Engineer: An arginine on a strand of our target, the bacterial copper chaperone PCu(A)C, meets both acidic and hydrophobic side chains of a helical minibinder.

The target is: MPVLFRSLAAGAALVLASVTAFAAGDHDHAHDHKPLHGGVVTEVRDVDYELVVQPAMAQLYLRDHGEQVNVSNSTAKLTLLTGSQKQEVQLTPAADGSRLEGSGTFAATKDTKAVVQVEREGNVTGVRFVLP

The starting binder is: MSKEFEELLDEFMEKLNKMSPEEVDKAFNDLIEFLEKNGISKELINFAKKVKEESKKSGSYGPILMLVIIKIVRKDPENTEDVMIEFLKLMRNQ

This is the structural model for those sequences.
């Protein structure tokens, strides 16, 4: 009995539809941790961290139980390793507190590995990311 | 990479966040020595040494040590994953 289920039913309508691909439509992350900003998401202790890396900008969004976290009092450091070359970028709050961001020159590849150290509420959380 | 390796990595990342720069430097040196003792290829050992030398220029080692471990295992999982699991278990006990 194939059923397609979309949890993003903001219209309150549940549509039961066929799901014949076991994980094909849900990405490599948990079902309710989809990217909202085109990045990659890692969950640590019920907080979703979404990292967006673009050629001139890196951005980090935090969501707690699906709700955007205000990051006005937070900082982070992004570390990238491409080949043998390290890049470090400080991520600081955007004016509206919606994200942490930093400028740079990023040419991420499939070889690139990334970690973000997020300082928030007096704690430091290390978050690993699998880049596309 | 195995579930065991992933869990040990997460544990090590939490430990790294609490380590002093000197402790991280020692851990990086310990990694290189451990790889040498366990017959890991010179190419991978030289990679780790090169990244360590480049990292001295910017000061912070913790995240980069983690990334070196990840890249070595991804490059040659058959010959490196078990060695790296043992290294991470040793770090757990320190």
């Amino acid at each position: 009995m194939p059923v397609l289920f979309r949890s993003l039913a903001a219209g309150a309508a549940l549509v039961l539809a066929s799901v014949t691909a076991f994980a094909a439509g849900d990405h490599d992350h948990a079902h309710d941790h989809k990217p909202l900003h085109g990045g990659v998401v890692t969950e640590v202790r019920d907080v979703d961290y979404e990292l967006v890396v673009q050629p001139a900008m890196a951005q980090l969004y935090l969501r707690d139980h699906g709700e955007q976290v205000n990051v006005s009092n937070s900082t982070a450091k992004l570390t990238l390793l491409t080949g043998s070359q390290k890049q470090e970028v400080q991520l600081t709050p955007a004016a509206d507190g919606s994200r942490l961001e930093g400028s740079g020159t990023f040419a991420a590849t499939k070889d690139t590995k990334a970690v973000v150290q997020v300082e928030r509420e007096g704690n430091v959380t290390g978050v690993r990311f699998v880049l596309p | 990479m195995s579930k065991e390796f992933e869990e040990l990595l997460d544990e090590f990342m939490e430990k790294l966040n609490k380590m002093s720069p000197e402790e991280v430097d020692k851990a990086f040196n310990d990694l290189i020595e451990f790889l040498e003792k366990n017959g890991i290829s010179k190419e991978l050992i030289n990679f780790a040494k090169k990244v360590k030398e480049e990292s001295k220029k910017s000061g912070s080692y913790g995240p980069i040590l983690m990334l070196v471990i990840i890249k070595i295992v991804r490059k040659d999982p058959e010959n490196t994953e078990d060695v790296m699991i043992e290294f991470l278990k040793l770090m757990r006990n320190q």

Analyst: That is target Arg128. Every structure and binding outcome here is computed, not measured. Mutations are in the binder, and each design is compared with its parent, the best so far.

Engineer: Would dropping p.Asn17Gln mean missing a better binder?

Analyst: No, predicted binding falls sharply. Asn17 in helix 1 hydrogen-bonds to target Gln117. The longer amide yields no reliable pose, leaving the cause unclear.

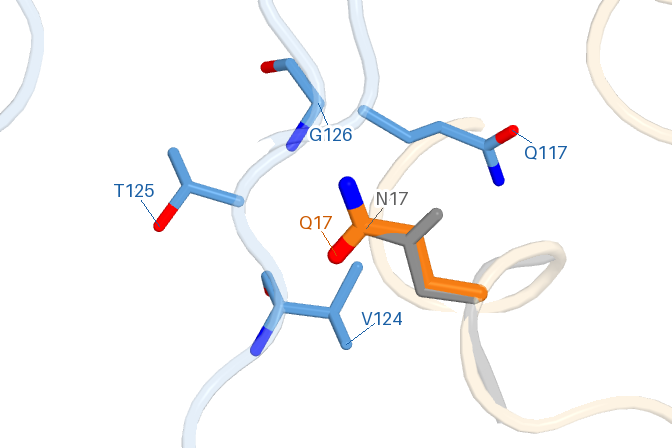
p.Asn17Gln overlaid on the parent's pose near target Gln117, with the old side chain gray, the new orange and target residues blue. Here and below, any dashes link polar atoms that lie close in one sampled model; only those that persist from model to model count as bonds in the text.

Engineer: Is p.Asn17Gln/p.Pro63Tyr tighter or looser than the parent?

Analyst: Far looser in prediction, with no dependable pose. Pro63 in helix 4 rests against target Thr79, Val115 and Gln117. Tyrosine might crowd them, but p.Asn17Gln already fares badly alone.

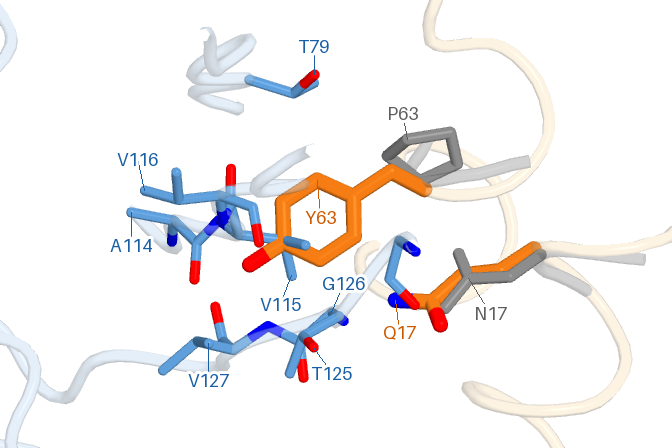
p.Asn17Gln/p.Pro63Tyr overlaid on the parent's pose near target Thr79, Val115 and Gly126.

Engineer: Say what p.Leu67Glu does to the interaction.

Analyst: It greatly loosens the modelled interaction. Leu67 in helix 4 nestles among target residues including Leu81, Ala114 and Val115. The mutant has no trustworthy pose, probably because burying a charge there is costly.

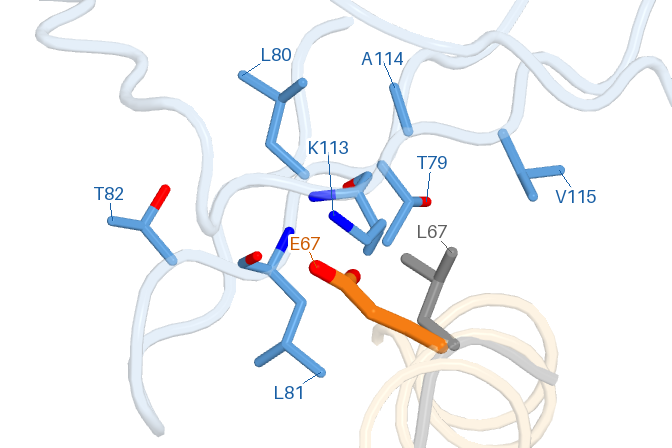
p.Leu67Glu overlaid on the parent's pose near target Leu81 and Val115.

Engineer: Does p.Phe47Ile reduce affinity?

Analyst: Yes, predicted affinity decreases. Phe47 in helix 3 lies against target Ser84, while the mutant's placement is uncertain. A branched side chain may substitute poorly for the flat ring.

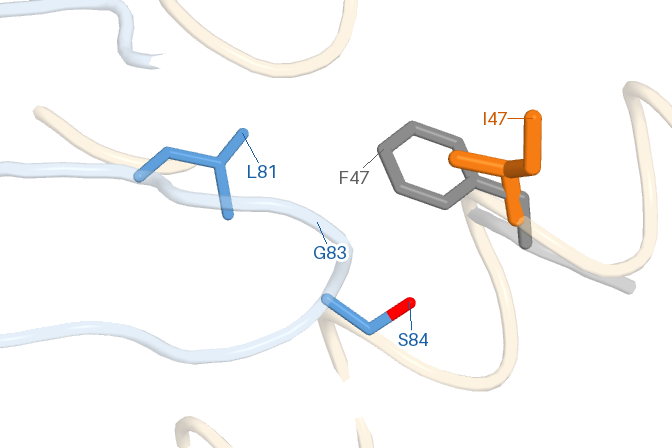
p.Phe47Ile beside target Leu81, Gly83 and Ser84.

Engineer: Is p.Ile70Met predicted to strengthen or weaken binding?

Analyst: Predicted to strengthen it greatly, so this becomes the parent. Ile70 in helix 4 touches target Lys113, and methionine also reaches Arg128. Its longer, flexible chain plausibly spans their hydrocarbon stems, though contacts elsewhere shift too.

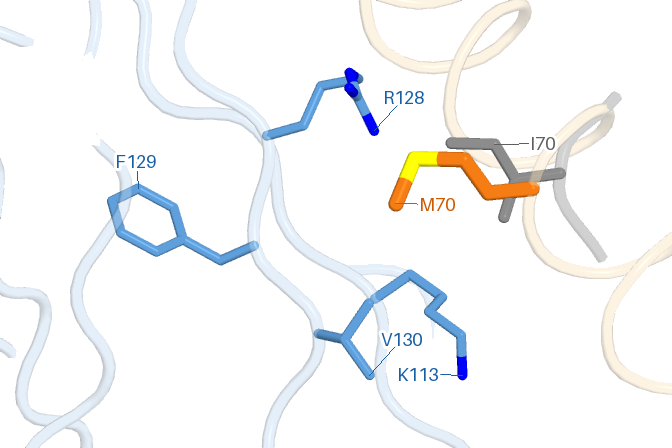
p.Ile70Met beside target Lys113 and Arg128.

Engineer: Does p.Leu9Met reduce the binder's hold?

Analyst: Yes, the predicted hold is reduced. Either side chain in helix 1 touches target Arg128, but binder Met66 loses contact with target Val115 and Arg128. Leucine may support the neighboring packing better.

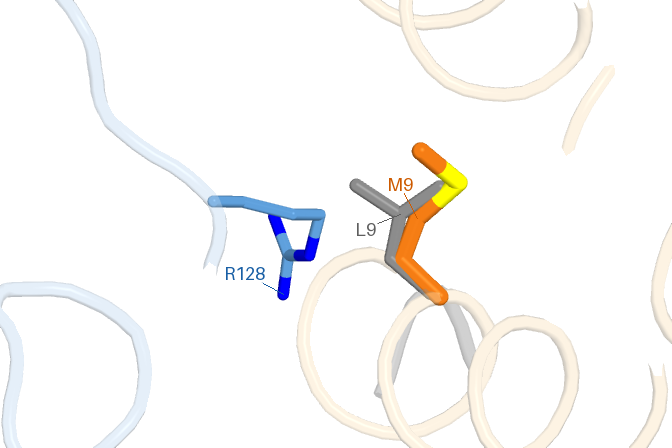
p.Leu9Met near target Arg128, with the parent overlaid on the new pose.

Engineer: If I set aside p.Arg74Glu, do I lose a better binder?

Analyst: No, predicted binding is about the same, and the parent stays. Arg74 in helix 4 sits near the similarly charged target Lys113. Glutamate forms a salt bridge there but approaches target Asp111, perhaps trading one repulsion for another.

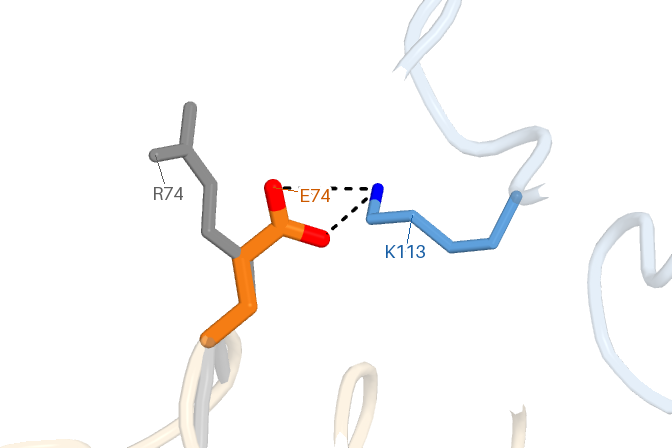
p.Arg74Glu beside target Lys113.

Engineer: Relative to the parent, is p.Phe47Tyr/p.Ser60Thr tighter or looser?

Analyst: Looser, as modelled. Tyr47 adds a hydrogen bond to the backbone of target Gly83. At loop position 60, the hydrogen bond moves from target Thr79 to Glu88, and binder Lys50 loses its bond to target Ser84. Neither mutation can be blamed alone.

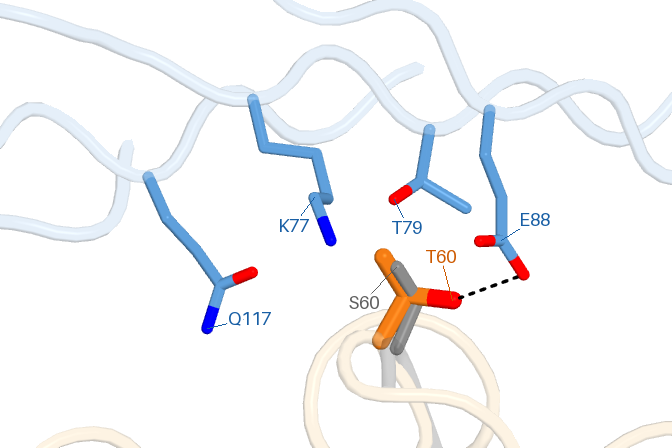
p.Ser60Thr beside target Lys77, Thr79 and Glu88.

Engineer: What does p.Asn17Gln/p.Gly59Asp do to the interaction?

Analyst: It tightens the predicted interaction, and both mutations carry forward. Here, either amide at 17 only grazes the target around Gln117. Asp59, in a loop, might attract target Lys77, but contact is marginal. Since p.Asn17Gln appears alone only on a different parent, the credit stays unassigned.

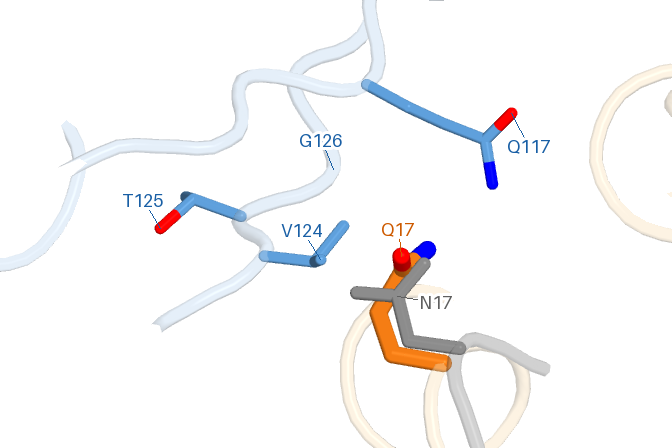
p.Asn17Gln beside target Gln117, Val124, Thr125 and Gly126.

Engineer: Does p.Phe47Met lower affinity?

Analyst: Yes, computed affinity drops. Methionine still touches target Ser84, so that contact doesn't explain it. As with isoleucine, the ring's shape may be missed.

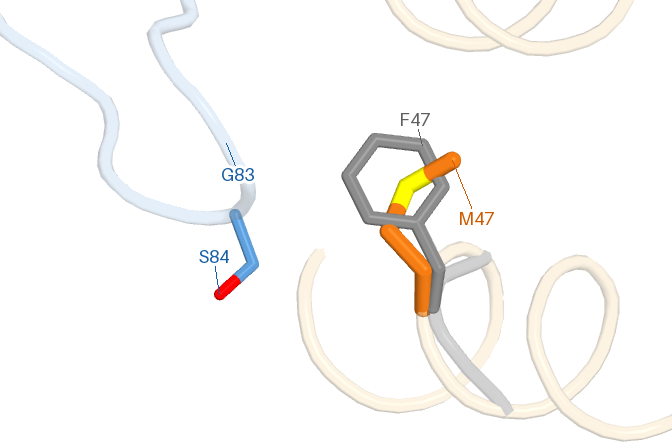
p.Phe47Met near target Gly83 and Ser84, with the parent overlaid on the new pose.

Engineer: Should p.Glu14Gln strengthen or weaken binding?

Analyst: It is predicted to weaken it greatly. Glu14 in helix 1 forms a salt bridge with target Arg45, which glutamine hardly contacts. The two side chains are similar in size, so charge likely matters.

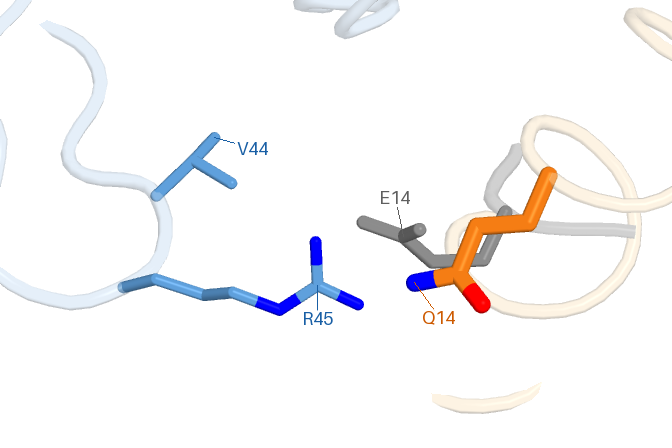
p.Glu14Gln beside target Val44 and Arg45.

Engineer: Does p.Glu6Arg/p.Lys50Arg lessen the hold on the target?

Analyst: Yes, the modelled hold is much weaker. Position 6 in helix 1 keeps a backbone hydrogen bond to target Arg128 but loses the salt bridge, and binder Met66 loses packing. Position 50 in helix 3 only brushes target Ser84 either way. The charge reversal is a plausible cause, but it isn't isolated.

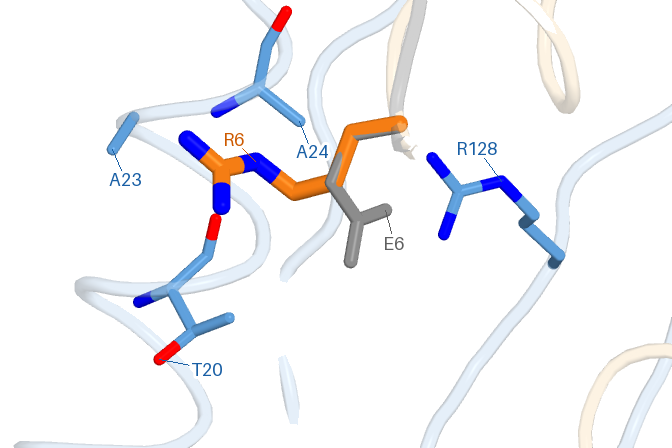
p.Glu6Arg near target Arg128, with the parent overlaid on the new pose.

Engineer: Would leaving out p.Gln17His/p.Ser58Arg cost me a better binder?

Analyst: No, expected binding declines steeply. His17 gains packing against target Val124. In the loop, Ser58's hydrogen bond to target Glu88 gives way to an arginine near target Lys86. Repulsion may contribute, though either mutation could be responsible.

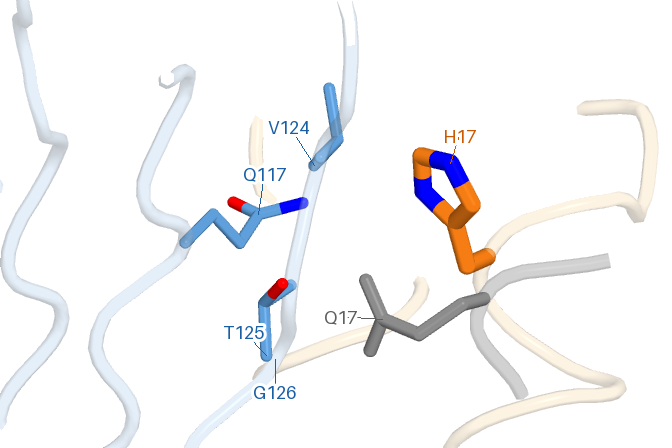
p.Gln17His beside target Gln117 and Val124.

Engineer: Is p.Val51Ala a tighter or looser binder?

Analyst: Looser, by prediction. Val51 in helix 3 sits against target Leu81 and Ser84. Alanine makes no steady contact, presumably because it is too short.

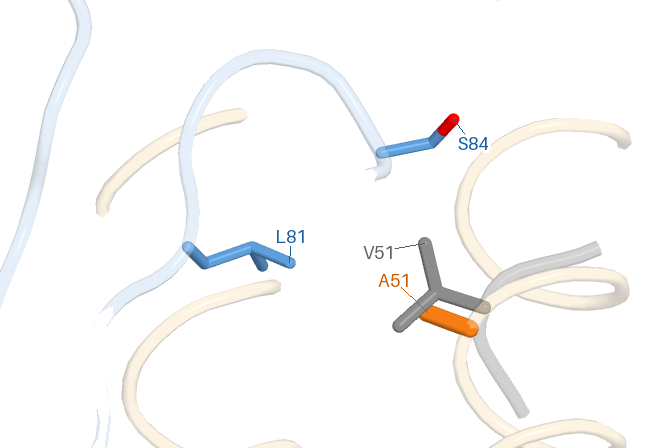
p.Val51Ala beside target Leu81 and Ser84.

Engineer: Tell me how p.Leu9Asp/p.Val68Gln affects the interaction.

Analyst: It severely loosens the computed interaction, leaving no credible pose. Leu9 leans on target Arg128, while Val68 in helix 4 skims target Leu81. Making both polar could disturb the interface or the binder's own fold.

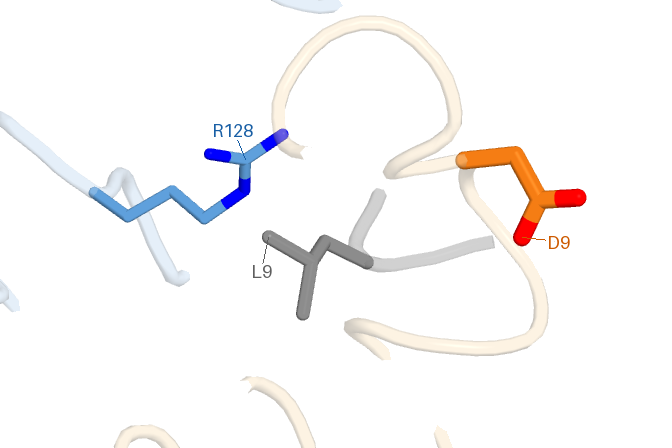
p.Leu9Asp overlaid on the parent's pose near target Arg128.

Engineer: Does p.Arg74Pro reduce affinity?

Analyst: No, predicted affinity increases, making this the parent. Proline scarcely meets target Lys113 and removes the positive charge beside it. That may help, but glutamate also removes it without a gain, and proline usually strains helices, so the explanation is incomplete.

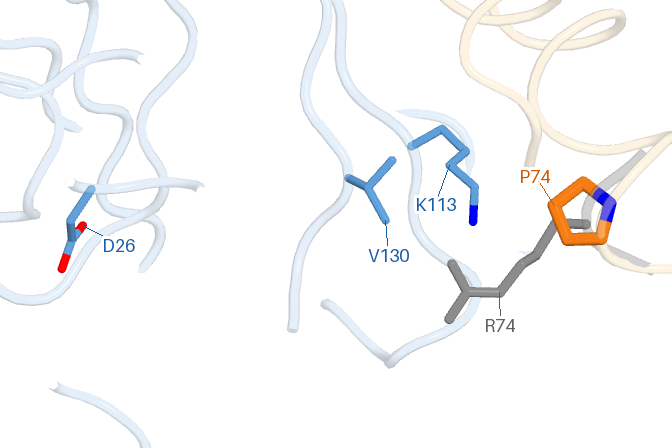
p.Arg74Pro beside target Lys113 and Val130.

Engineer: Is p.Pro74Asp expected to strengthen or weaken binding?

Analyst: Neither; predicted binding stays about level, so proline remains. Aspartate gains packing and a salt bridge with target Lys113, possibly offset by repulsion from target Asp111.

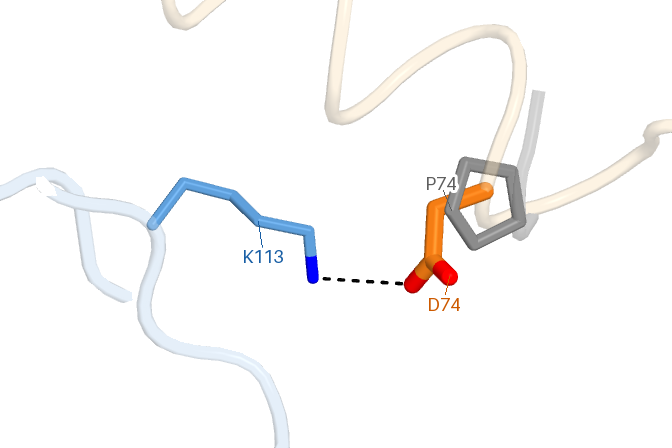
p.Pro74Asp beside target Lys113.

Engineer: Which design is best overall?

Analyst: The one carrying p.Asn17Gln/p.Gly59Asp/p.Ile70Met/p.Arg74Pro. It is predicted to bind far better than the start, with a confidently modelled interface in which binder Gln17 hydrogen-bonds to target Gln117.

Its sequence is: MSKEFEELLDEFMEKLQKMSPEEVDKAFNDLIEFLEKNGISKELINFAKKVKEESKKSDSYGPILMLVIMKIVPKDPENTEDVMIEFLKLMRNQ

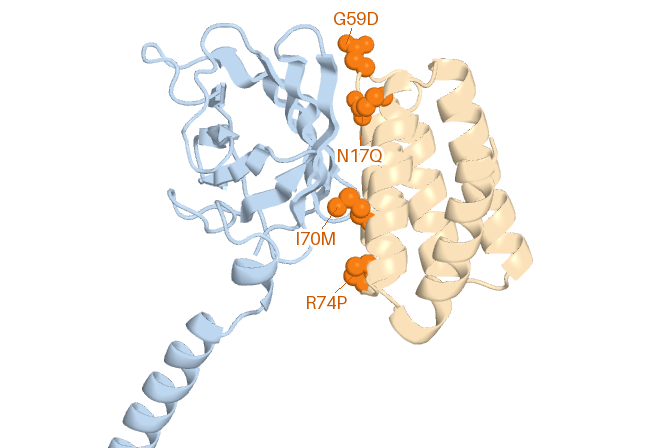
The final complex, with the target pale blue, the binder pale orange and side chains differing from the start as orange spheres.

Engineer: What does this target want from a binder?

Analyst: The predictions favor acidic side chains facing its arginines: binder Glu14 for target Arg45, and binder Glu6 and Asp10 for target Arg128, although only Glu14 is varied alone. They also favor hydrophobic side chains that reach the strands. Binder Leu67 covers the patch around target Leu81 and Val115, binder Val51 and Leu9 meet target Leu81 and Arg128 respectively, and binder Met70 spans target Lys113 and Arg128. Phenylalanine at binder position 47, against target Ser84, fares better than isoleucine or methionine.

At binder position 74, proline is preferred to arginine, and aspartate does about as well as proline. Binder Gln17 and Asp59 are supported only as a pair. The predictions argue against putting an acid at binder position 67, neutralizing 14 or shrinking 51, and against assuming that an added salt bridge helps when a like charge sits nearby.